# Refining an antibody against a Bilophila GGDEF protein

How does an antibody hold on to a surface crowded with charged side chains? This site on a GGDEF domain-containing protein from Bilophila wadsworthia mixes many arginines with acidic groups, exposed backbone and small nonpolar patches. Any polar group the antibody covers loses water and needs a well-placed partner in return.

Target sequence: MTDLQRDTLTRRLRLAHRDLKRRAEHDGLTGLLTRNALVRRLKPVLAGERAFFLGIMDIDDFRGINDTFGHSAGDVVLRRMGAVLQEQLGDADMASRIGGDEFVFAMPGIVGKESAESLLPRICAASFTHEDVPCPISVSIGFAAFPNDGAAFEVLHKEAGKALYHAKRQGKRQCAFYGELPEPCPRALNGMIV

Starting antibody Fv: VH: QVHLVQSGAEVKKPGASVKVSCKASGYSFLNYYMHWVRQAPGQRLEWMGWIVLVDGNTRYSQKFQDRVTITRDTSASTAYMELSSLRSEDTAVYYCALSDLNPAINQLGIWGQGTMVTVSS VL: DIVMTQSPDSLAVSLGERATINCKSSQNLYSLNFEGNNLAWYQQKPGQPPKLLFYWADTQASGVPDRFSGSGSGTDFTLTISSLQAEDVAVYYCHQNSQNLHTFGGGTKVEIK

Computed backbone of the complex, before any changes:
């Protein structure tokens, strides 16, 4: 076996290992990260000082899409949402599908609240086609800001979830930021109400 | 497995428009971006834009955004590129190409045969 | 706008010898999401559409001979043909697809010396 043949086999083995790792770390339907892969990639970002937004996105009335147009139409919508996130997020940003129609993304490369807000109309510009009729897609998004809203992924995720819930209660097809929500009700640690 | 067949060569005068078609054979048409890429004689490949075949949304190169329109007809499994206000420097071979919606494998792996467009007085 | 610069513009190599093509991007192409670079290589023979050789800088496309290899990271990338064959005479292009926006390099024509 020549030195060239040995180098080729070594490169092929390394690349096969990377391919297996990518398959394990990416959602089979959308190609986005799994939740655990997202969290792993966020560890060094959360250890740094660069501010960013964590977003949780939910497809409005996704069950209704499946009920009206069938499960295969729902899969088309999920694939399209994955592609839209990839189109809108930069190379320093990350996205994951964490459950049926829920997506999480981190935007270290997107600077400022206004840039984060502009994501919503770009995602909502997407649609899917059922029998040559375009059907619009609607999403709601909740954001939490690192480090102002928390320093740990689990905290930011919960807070973005609260913001998402607020956006849905306010009529869907909108985003909300945790730091701008109405003041939360005091809990037992601060006294009066149980 | 997917094959792309483009419309035939065209000769146009400056100021005219050209519309090139690209027909896909295959049942997964909606799972792709369709791209248009041109190549003037002896020159580099130039990306012009893409269309998302499932929803018709487009993105154009800044160079072409004022003159290019990309459309599709999903029932015919066909995409179209129209370039308006033609100039002699638009003389080129125009290619269609597919990339997968899945970002892990979204390279330009499937190409049409190319369509020569000649712009001359 | 990301600029892709190839060198050399043309390259003459004896059969069986190594050919090396360089590509430089004006911007870092590394994606944290995929832990890889948004860089591809294409081969184009006269009268034919481009053919994909590599993506993610170093991942070999199906049907590409093992004498081809891609390498590099960030802004500097290399396509290598370890032992040039007659059928490898072509123009080679690097290509970036960051954020699904696309730019090709100027091309490198490879010829037999």
């Amino acid at each position: 076996m020549t030195d060239l043949q040995r180098d080729t086999l070594t490169r092929r083995l390394r690349l096969a290992h990377r391919d297996l790792k990518r398959r394990a770390e990416h959602d089979g339907l959308t190609g986005l990260l799994t939740r655990n892969a997202l969290v792993r990639r966020l560890k060094p970002v959360l250890a740094g000082e660069r501010a960013f937004f964590l977003g949780i996105m939910d497809i409005d009335d996704f069950r209704g899409i499946n009920d009206t147009f069938g499960h295969s139409a729902g899969d088309v919508v999920l694939r399209r949402m994955g592609a839209v996130l990839q189109e809108q997020l930069g190379d320093a940003d990350m996205a994951s599908r964490i459950g049926g129609d829920e997506f999480v993304f981190a935007m270290p490369g997107i600077v400022g609240k206004e840039s984060a807000e502009s994501l919503l109309p770009r995602i909502c510009a997407a649609s899917f086609t059922h029998e040559d009729v375009p059907c619009p897609i609607s999403v709601s998004i909740g954001f939490a800001a690192f480090p102002n809203d928390g320093a740990a992924f689990e905290v930011l995720h919960k807070e973005a979830g609260k913001a998402l819930y607020h956006a849905k209660r306010q009529g869907k097809r909108q985003c909300a930021f945790y730091g701008e929500l109405p003041e939360p009700c005091p809990r037992a640690l601060n006294g009066m109400i149980v | 497995q997917v094959h792309l067949v483009q419309s035939g060569a065209e000769v146009k005068k400056p100021g005219a428009s050209v519309k090139v078609s690209c027909k896909a054979s295959g049942y997964s048409f909606l799972n792709y971006y369709m791209h248009w890429v041109r190549q003037a004689p002896g020159q580099r490949l130039e990306w012009m834009g893409w269309i998302v075949l499932v929803d018709g949304n487009t993105r154009y190169s800044q160079k072409f955004q004022d003159r290019v329109t990309i459309t599709r007809d999903t029932s015919a499994s066909t995409a179209y590129m129209e370039l308006s206000s033609l100039r002699s420097e638009d003389t080129a071979v125009y290619y269609c190409a597919l990339s997968d919606l899945n970002p892990a494998i979204n390279q330009l792996g499937i190409w049409g045969q190319g369509t020569m467009v000649t712009v001359s007085s | 706008d990301i600029v892709m610069t190839q060198s050399p513009d043309s390259l003459a190599v004896s059969l069986g010898e190594r050919a090396t093509i360089n590509c430089k991007s004006s911007q870092n192409l590394y994606s944290l999401n995929f832990e890889g670079n948004n860089l591809a290589w294409y081969q184009q023979k006269p009268g034919q559409p481009p053919k994909l050789l590599f993506y993610w800088a170093d991942t070999q496309a199906s049907g590409v001979p093992d004498r081809f290899s891609g390498s590099g990271s960030g802004t500097d990338f290399t396509l290598t043909i370890s032992s040039l064959q007659a059928e490898d005479v072509a123009v080679y292009y690097c290509h970036q697809n960051s954020q699904n926006l696309h730019t090709f390099g100027g091309g490198t024509k490879v010829e037999i010396k």

All structures here are computed, and every statement about binding is a prediction drawn from a modelled interface, with nothing measured. HC and LC mark the antibody's heavy and light chains, numbered sequentially along each chain. Each variant is built on, and compared with, the best design so far, called the incumbent.

## 1. HC N31D

With HC N31D, the modelled interaction is essentially unchanged. HC Asn31, in CDR-H1, only grazes target Arg79, and the aspartate finds no steady partner. An opposite charge near an arginine does not guarantee a salt bridge. The starting design remains the incumbent.

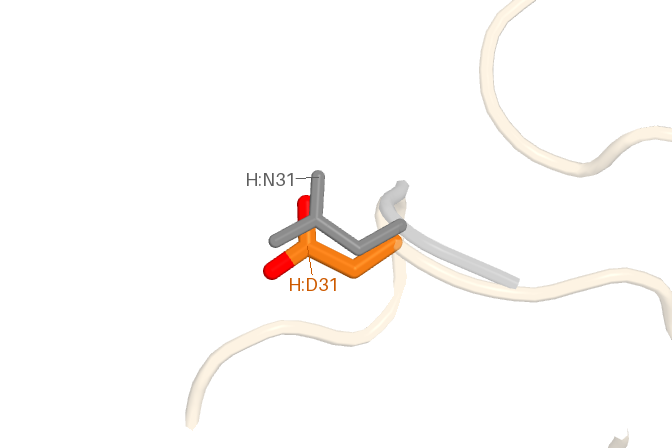
HC N31D, with the old binder laid onto the new pose, the old side chain gray and the new one orange; target residues are blue in close-ups, but none is near enough to draw here. Here and below, any dashes link polar atoms that lie close in one sampled model; some don't hold up in repeat predictions, and the text doesn't count them.

## 2. HC D55K

HC D55K makes the modelled interaction much weaker and is discarded. In CDR-H2, HC Asp55 forms a salt bridge with target Arg80, hydrogen-bonds to the backbone of target Ser127 and packs against both. The lysine variant has no reliable pose, but placing a positive charge beside Arg80 plausibly turns attraction into repulsion.

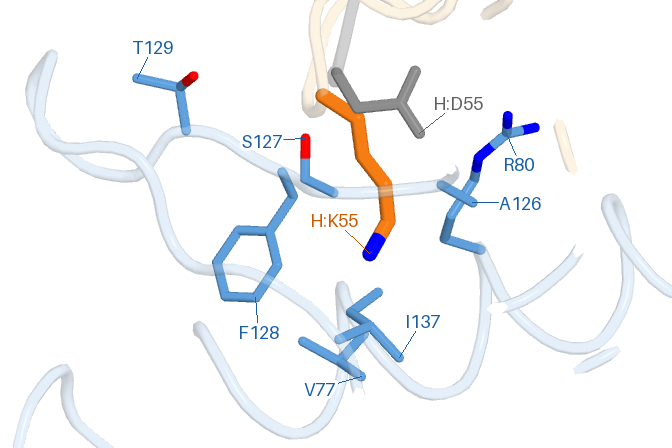
HC D55K among target residues including Arg80, Ser127 and Phe128.

## 3. HC A104L

The modelled interaction gets stronger with HC A104L. HC Ala104, in CDR-H3, has no lasting contact, whereas leucine reaches target His26 and Gly31. The added nonpolar packing probably outweighs the loss of a hydrogen bond between the LC Asn33 backbone and His26. This variant becomes the incumbent.

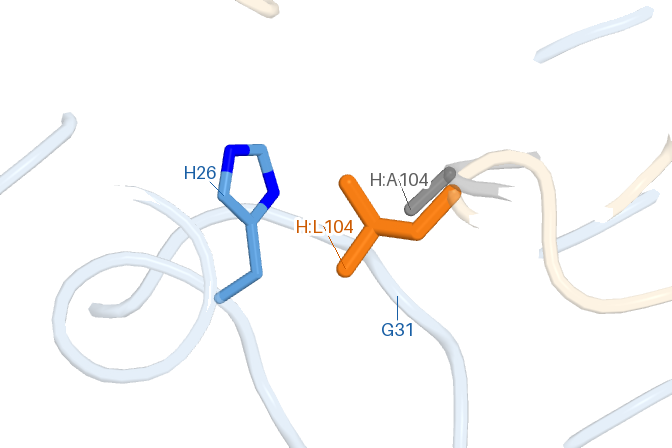
HC A104L beside target His26 and Gly31.

## 4. HC N31G/D55L and LC N33G

Combining HC N31G/D55L with LC N33G leaves the modelled interaction far weaker. HC Leu55 packs on target Arg80 and Phe128 but cannot make aspartate's polar bonds, and neighbouring HC Val54 loses its packing and its backbone bond to target Thr129. In CDR-L1, LC Gly33 keeps a backbone bond to target Arg41 but gives up packing on target Leu33 and Met94. HC Gly31 makes no steady contact. The damage cannot be assigned to one substitution, and none is kept.

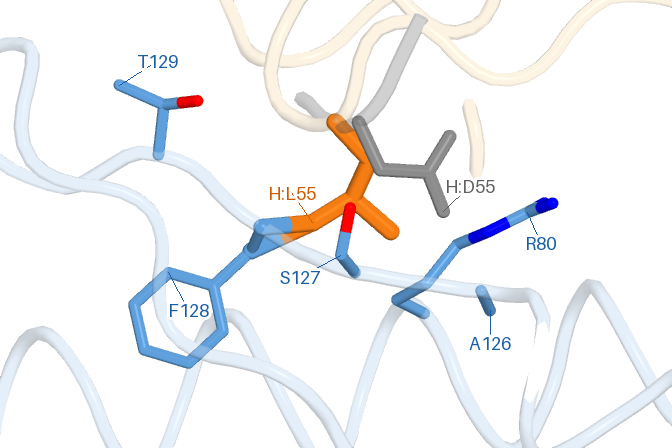
HC D55L near target Arg80, Ser127, Phe128 and Thr129.

## 5. HC V52I/N102W and LC D58F

HC V52I/N102W with LC D58F sharply weakens the modelled interaction. In the incumbent, HC Val52 packs on target Arg80, HC Asn102 skims the target loop from Gly28 to Gly31, and LC Asp58 in CDR-L2 pairs with target Arg18. Crowding by larger side chains or loss of the salt bridge could be responsible, but without a trustworthy pose the cause stays open. The incumbent stands.

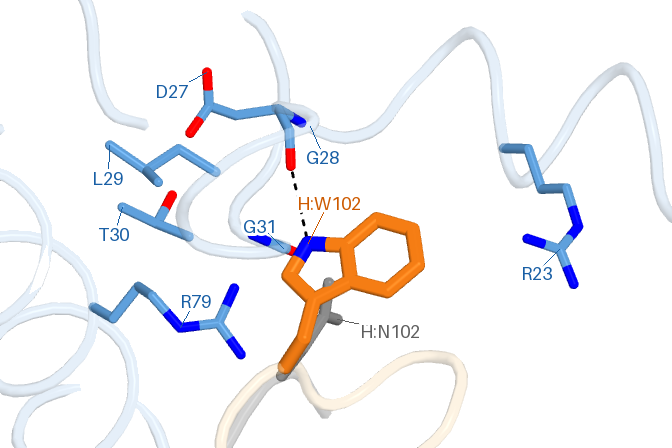
HC N102W beside target Gly28, Leu29, Thr30 and Gly31.

## 6. HC D55R

Under HC D55R, the modelled interaction is much weaker, and the variant is dropped. No dependable pose emerges. Like lysine, arginine replaces a short acid with a long cation, which likely suits neither the charge of target Arg80 nor the hydrogen bond to the target Ser127 backbone.

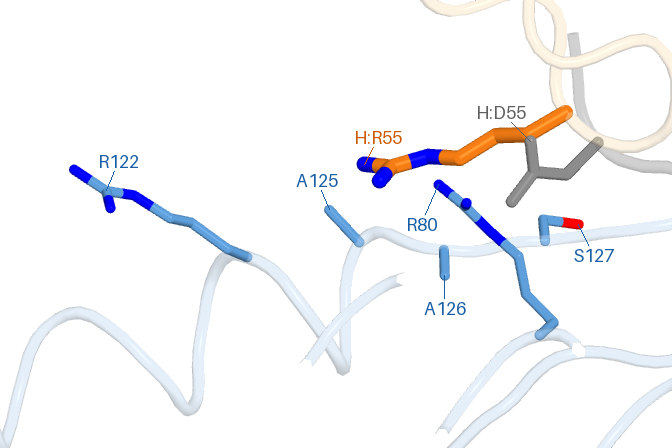
HC D55R near target Arg80, Arg122 and Ser127.

## 7. LC E35Q

LC E35Q leaves the modelled interaction about level. LC Glu35, in CDR-L1, forms salt bridges with target Lys21 and Arg41, but also sits near the negative charge of target Glu25. Glutamine gives up the bridges and a backbone bond to target Arg22, while still packing on Arg41 and hydrogen-bonding to it. Lost attraction and relieved repulsion may roughly cancel. The incumbent is retained.

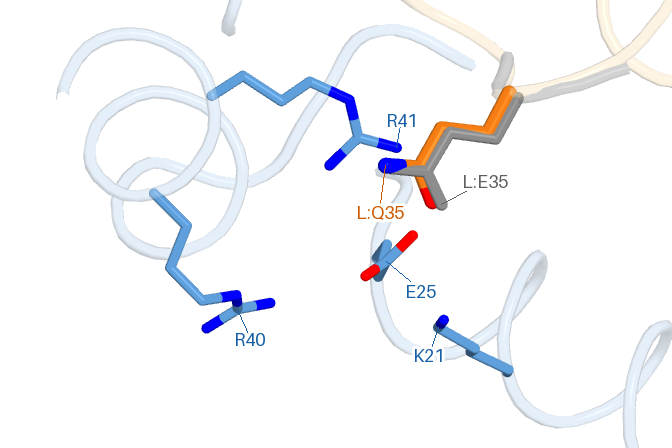
LC E35Q among target Lys21, Glu25, Arg40 and Arg41.

## 8. HC N57I

HC N57I makes little difference to the modelled interaction and is not adopted. HC Asn57, in CDR-H2, hydrogen-bonds to the backbone of target Ala125, and isoleucine packs against that residue instead. A few contacts elsewhere fade, yet the position seems to tolerate either chemistry.

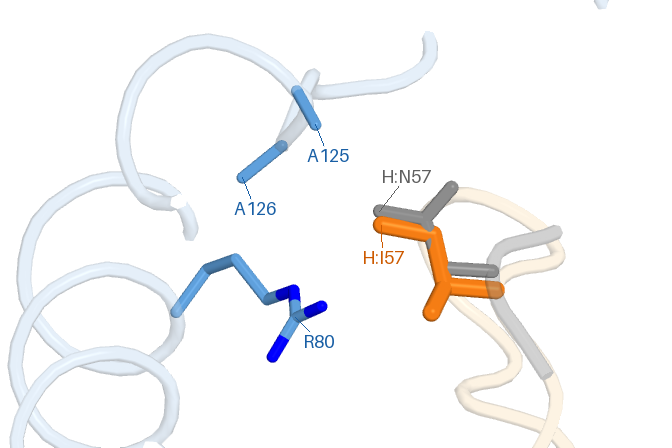
HC N57I beside target Arg80, Ala125 and Ala126.

## 9. HC L104A and LC N33Q/E35Q

Together, HC L104A and LC N33Q/E35Q strengthen the modelled interaction. LC Gln33 preserves asparagine's contacts and, being one methylene longer, adds hydrogen bonds to target Gln86 and the backbone of target Ala95. LC Gln35 keeps only its packing on target Arg41, and HC Ala104 gives up leucine's packing. Elsewhere, HC Asn31 bonds to target Arg79 and LC Thr59 to target Arg22. The new bonds offer a possible explanation, though this variant does not isolate their effect. All three substitutions pass into the new incumbent.

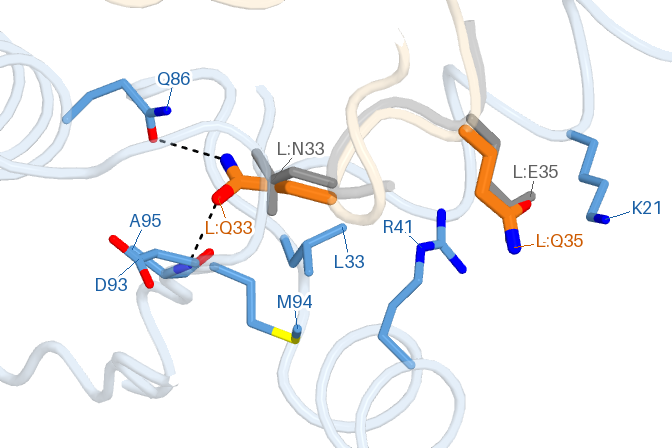
LC N33Q/E35Q with target residues including Arg41, Gln86, Met94 and Ala95.

## 10. HC D55E/L101I and LC F34Y

The modelled interaction becomes far weaker with HC D55E/L101I and LC F34Y. HC Glu55 retains the salt bridge to target Arg80 but loses the bond to the target Ser127 backbone, hinting that length matters as well as charge. In CDR-H3, HC Ile101 keeps leucine's contact with target Arg79 but loses target Ala83. LC Tyr34, in CDR-L1, adds a hydrogen bond to target Gln86. Their separate effects are unresolved, and the set is discarded.

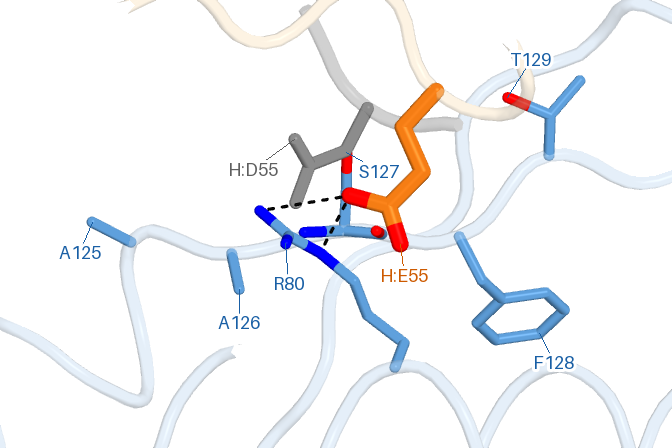
HC D55E near target Arg80, Ser127 and Phe128.

## 11. HC Y33F

HC Y33F greatly weakens the modelled interaction, so tyrosine stays. HC Tyr33, in CDR-H1, both hydrogen-bonds to target Glu87 and packs against it. Phenylalanine lacks only the hydroxyl, yet holds no steady contact, and LC Gln33 and Phe34 lose their contacts with target Gln86. The hydroxyl appears to anchor this part of the interface.

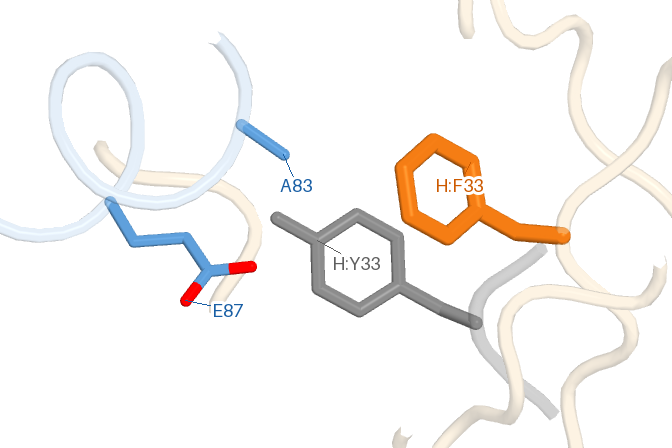
HC Y33F beside target Ala83 and Glu87.

## 12. HC Y33V/D55L and LC L32R

With HC Y33V/D55L and LC L32R, the modelled interaction is much weaker. HC Val33 loses target Glu87, and HC Leu55 trades aspartate's polar bonds for nonpolar packing. In CDR-L1, LC Arg32 keeps leucine's contacts and adds packing and a hydrogen bond to the backbone of target Ala92. Any benefit there is probably swamped by the HC losses. Nothing is carried forward.

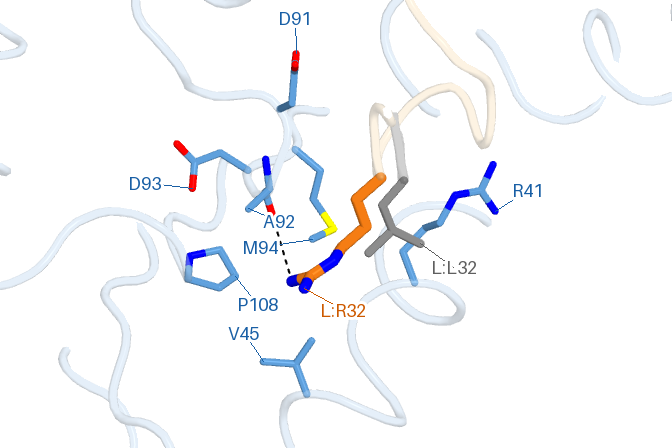
LC L32R among target residues including Arg41, Asp91, Ala92 and Met94.

## 13. LC Y30F/F34M/D58Q

LC Y30F/F34M/D58Q produces a far weaker modelled interaction and is set aside. LC position 30, in CDR-L1, only brushes target Asp91 with either ring. LC Met34 keeps phenylalanine's packing on target His26 but loses target Gln86, while LC Gln58 reduces the salt bridge with target Arg18 to a hydrogen bond. Either loss could contribute.

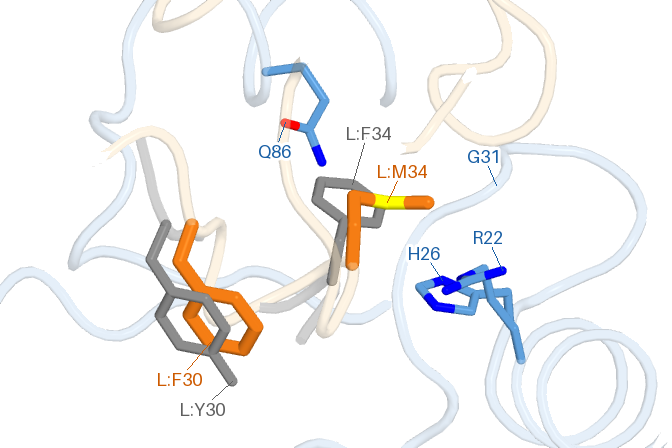
LC Y30F/F34M with target Arg22, His26, Gly31 and Gln86.

## 14. HC A104L

Applied to the current incumbent, HC A104L makes the modelled interaction stronger. Alanine hardly reaches target Gly31, while leucine packs on target Arg22 and His26. The backbones of LC Phe34 and Gln35 also gain bonds to Arg22, although HC Asn31 loses its bond to target Arg79. Leucine has now helped in two backgrounds, probably by filling space beside His26. This becomes the incumbent.

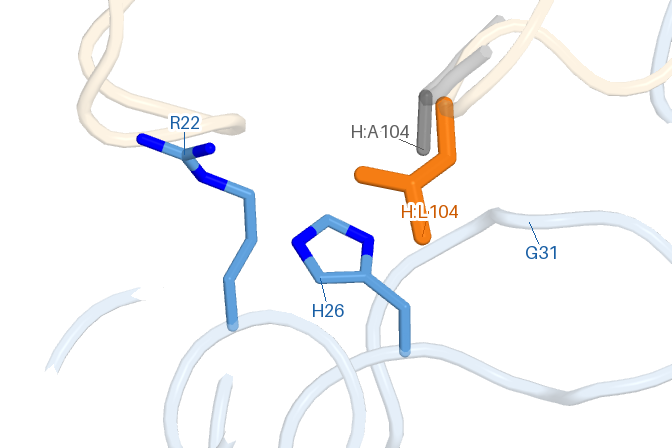
HC A104L beside target Arg22, His26 and Gly31.

## 15. HC V52Q

The modelled interaction gets weaker with HC V52Q, and valine is kept. Both side chains pack on target Arg80 from CDR-H2, so the contacts do not explain the drop. Glutamine may pay for shedding water without gaining a hydrogen bond.

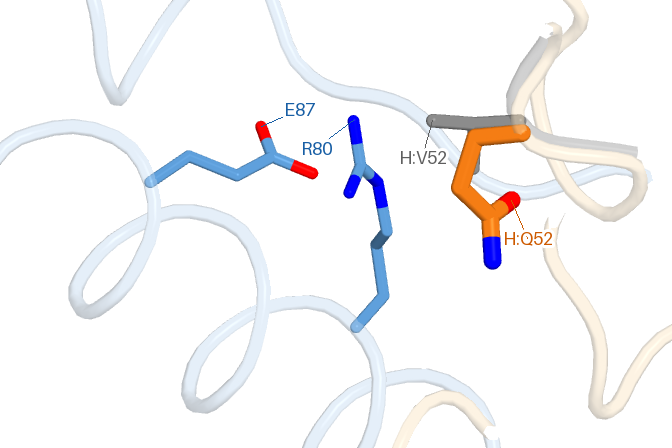
HC V52Q near target Arg80 and Glu87.

## 16. LC F34Y/Q35E/G36A

LC F34Y/Q35E/G36A keeps the modelled interaction about the same. LC Tyr34 hydrogen-bonds to target Gln86 and the target Gly31 backbone, while LC Gln33 loses its own bond to Gln86. LC Glu35 restores both the salt bridge to target Arg41 and the like-charge encounter with target Glu25. LC Ala36, like glycine, only grazes target Arg22. Gains and losses seem to balance, and the incumbent stays.

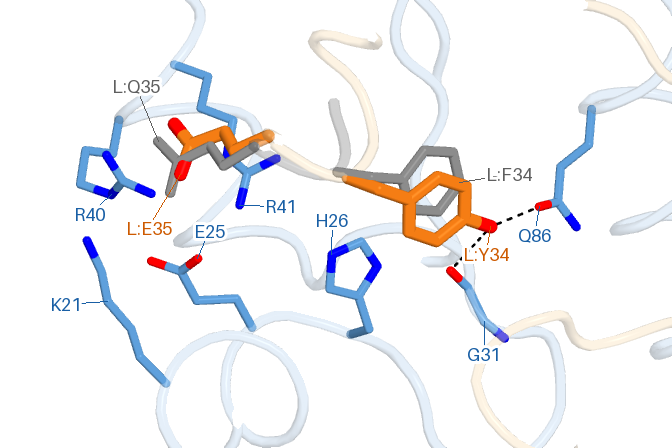
LC F34Y/Q35E with target residues including Glu25, Gly31, Arg41 and Gln86.

## The resulting design

Variant 14 is the best overall. It carries HC A104L and LC N33Q/E35Q, has a confidently modelled interface, and is predicted to interact far more strongly than the starting antibody.

Final sequence: VH: QVHLVQSGAEVKKPGASVKVSCKASGYSFLNYYMHWVRQAPGQRLEWMGWIVLVDGNTRYSQKFQDRVTITRDTSASTAYMELSSLRSEDTAVYYCALSDLNPLINQLGIWGQGTMVTVSS VL: DIVMTQSPDSLAVSLGERATINCKSSQNLYSLQFQGNNLAWYQQKPGQPPKLLFYWADTQASGVPDRFSGSGSGTDFTLTISSLQAEDVAVYYCHQNSQNLHTFGGGTKVEIK

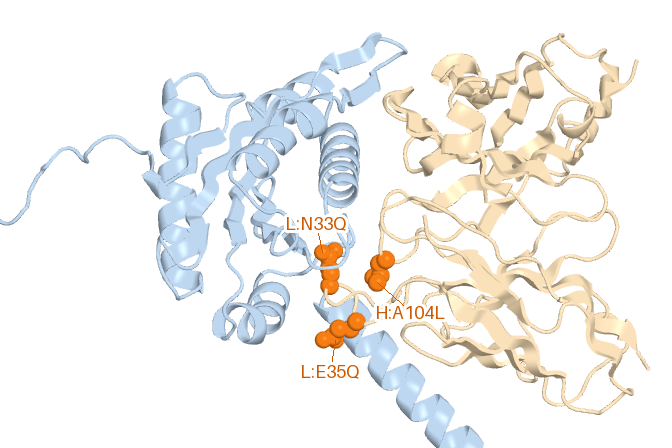
The whole final complex, with the target pale blue, the binder pale orange and side chains that differ from the start as orange spheres.

## What this target wants

The predictions favor two precise polar anchors: the hydroxyl of HC Tyr33 on target Glu87, and the short acid HC Asp55 on target Arg80 and the Ser127 backbone. Around them, they favor compact, nonpolar HC Val52 against Arg80 and HC Leu104 against target His26.

On the light chain, the favored design has Gln33 reaching target Gln86 and Ala95, an aromatic ring at position 34 against His26, and Asp58 paired with target Arg18, though none of these is tested alone. There is more latitude at LC 35 (glutamate or glutamine), HC 31 (asparagine or aspartate) and HC 57 (asparagine or isoleucine).

The predictions argue against a positive charge at HC 55, removal of the HC Tyr33 hydroxyl and glutamine at HC 52. Every variant that replaces HC Asp55 or Tyr33 fares much worse, even when it gains contacts elsewhere, so the modelled route to stronger binding is to keep those anchors and add contacts around them.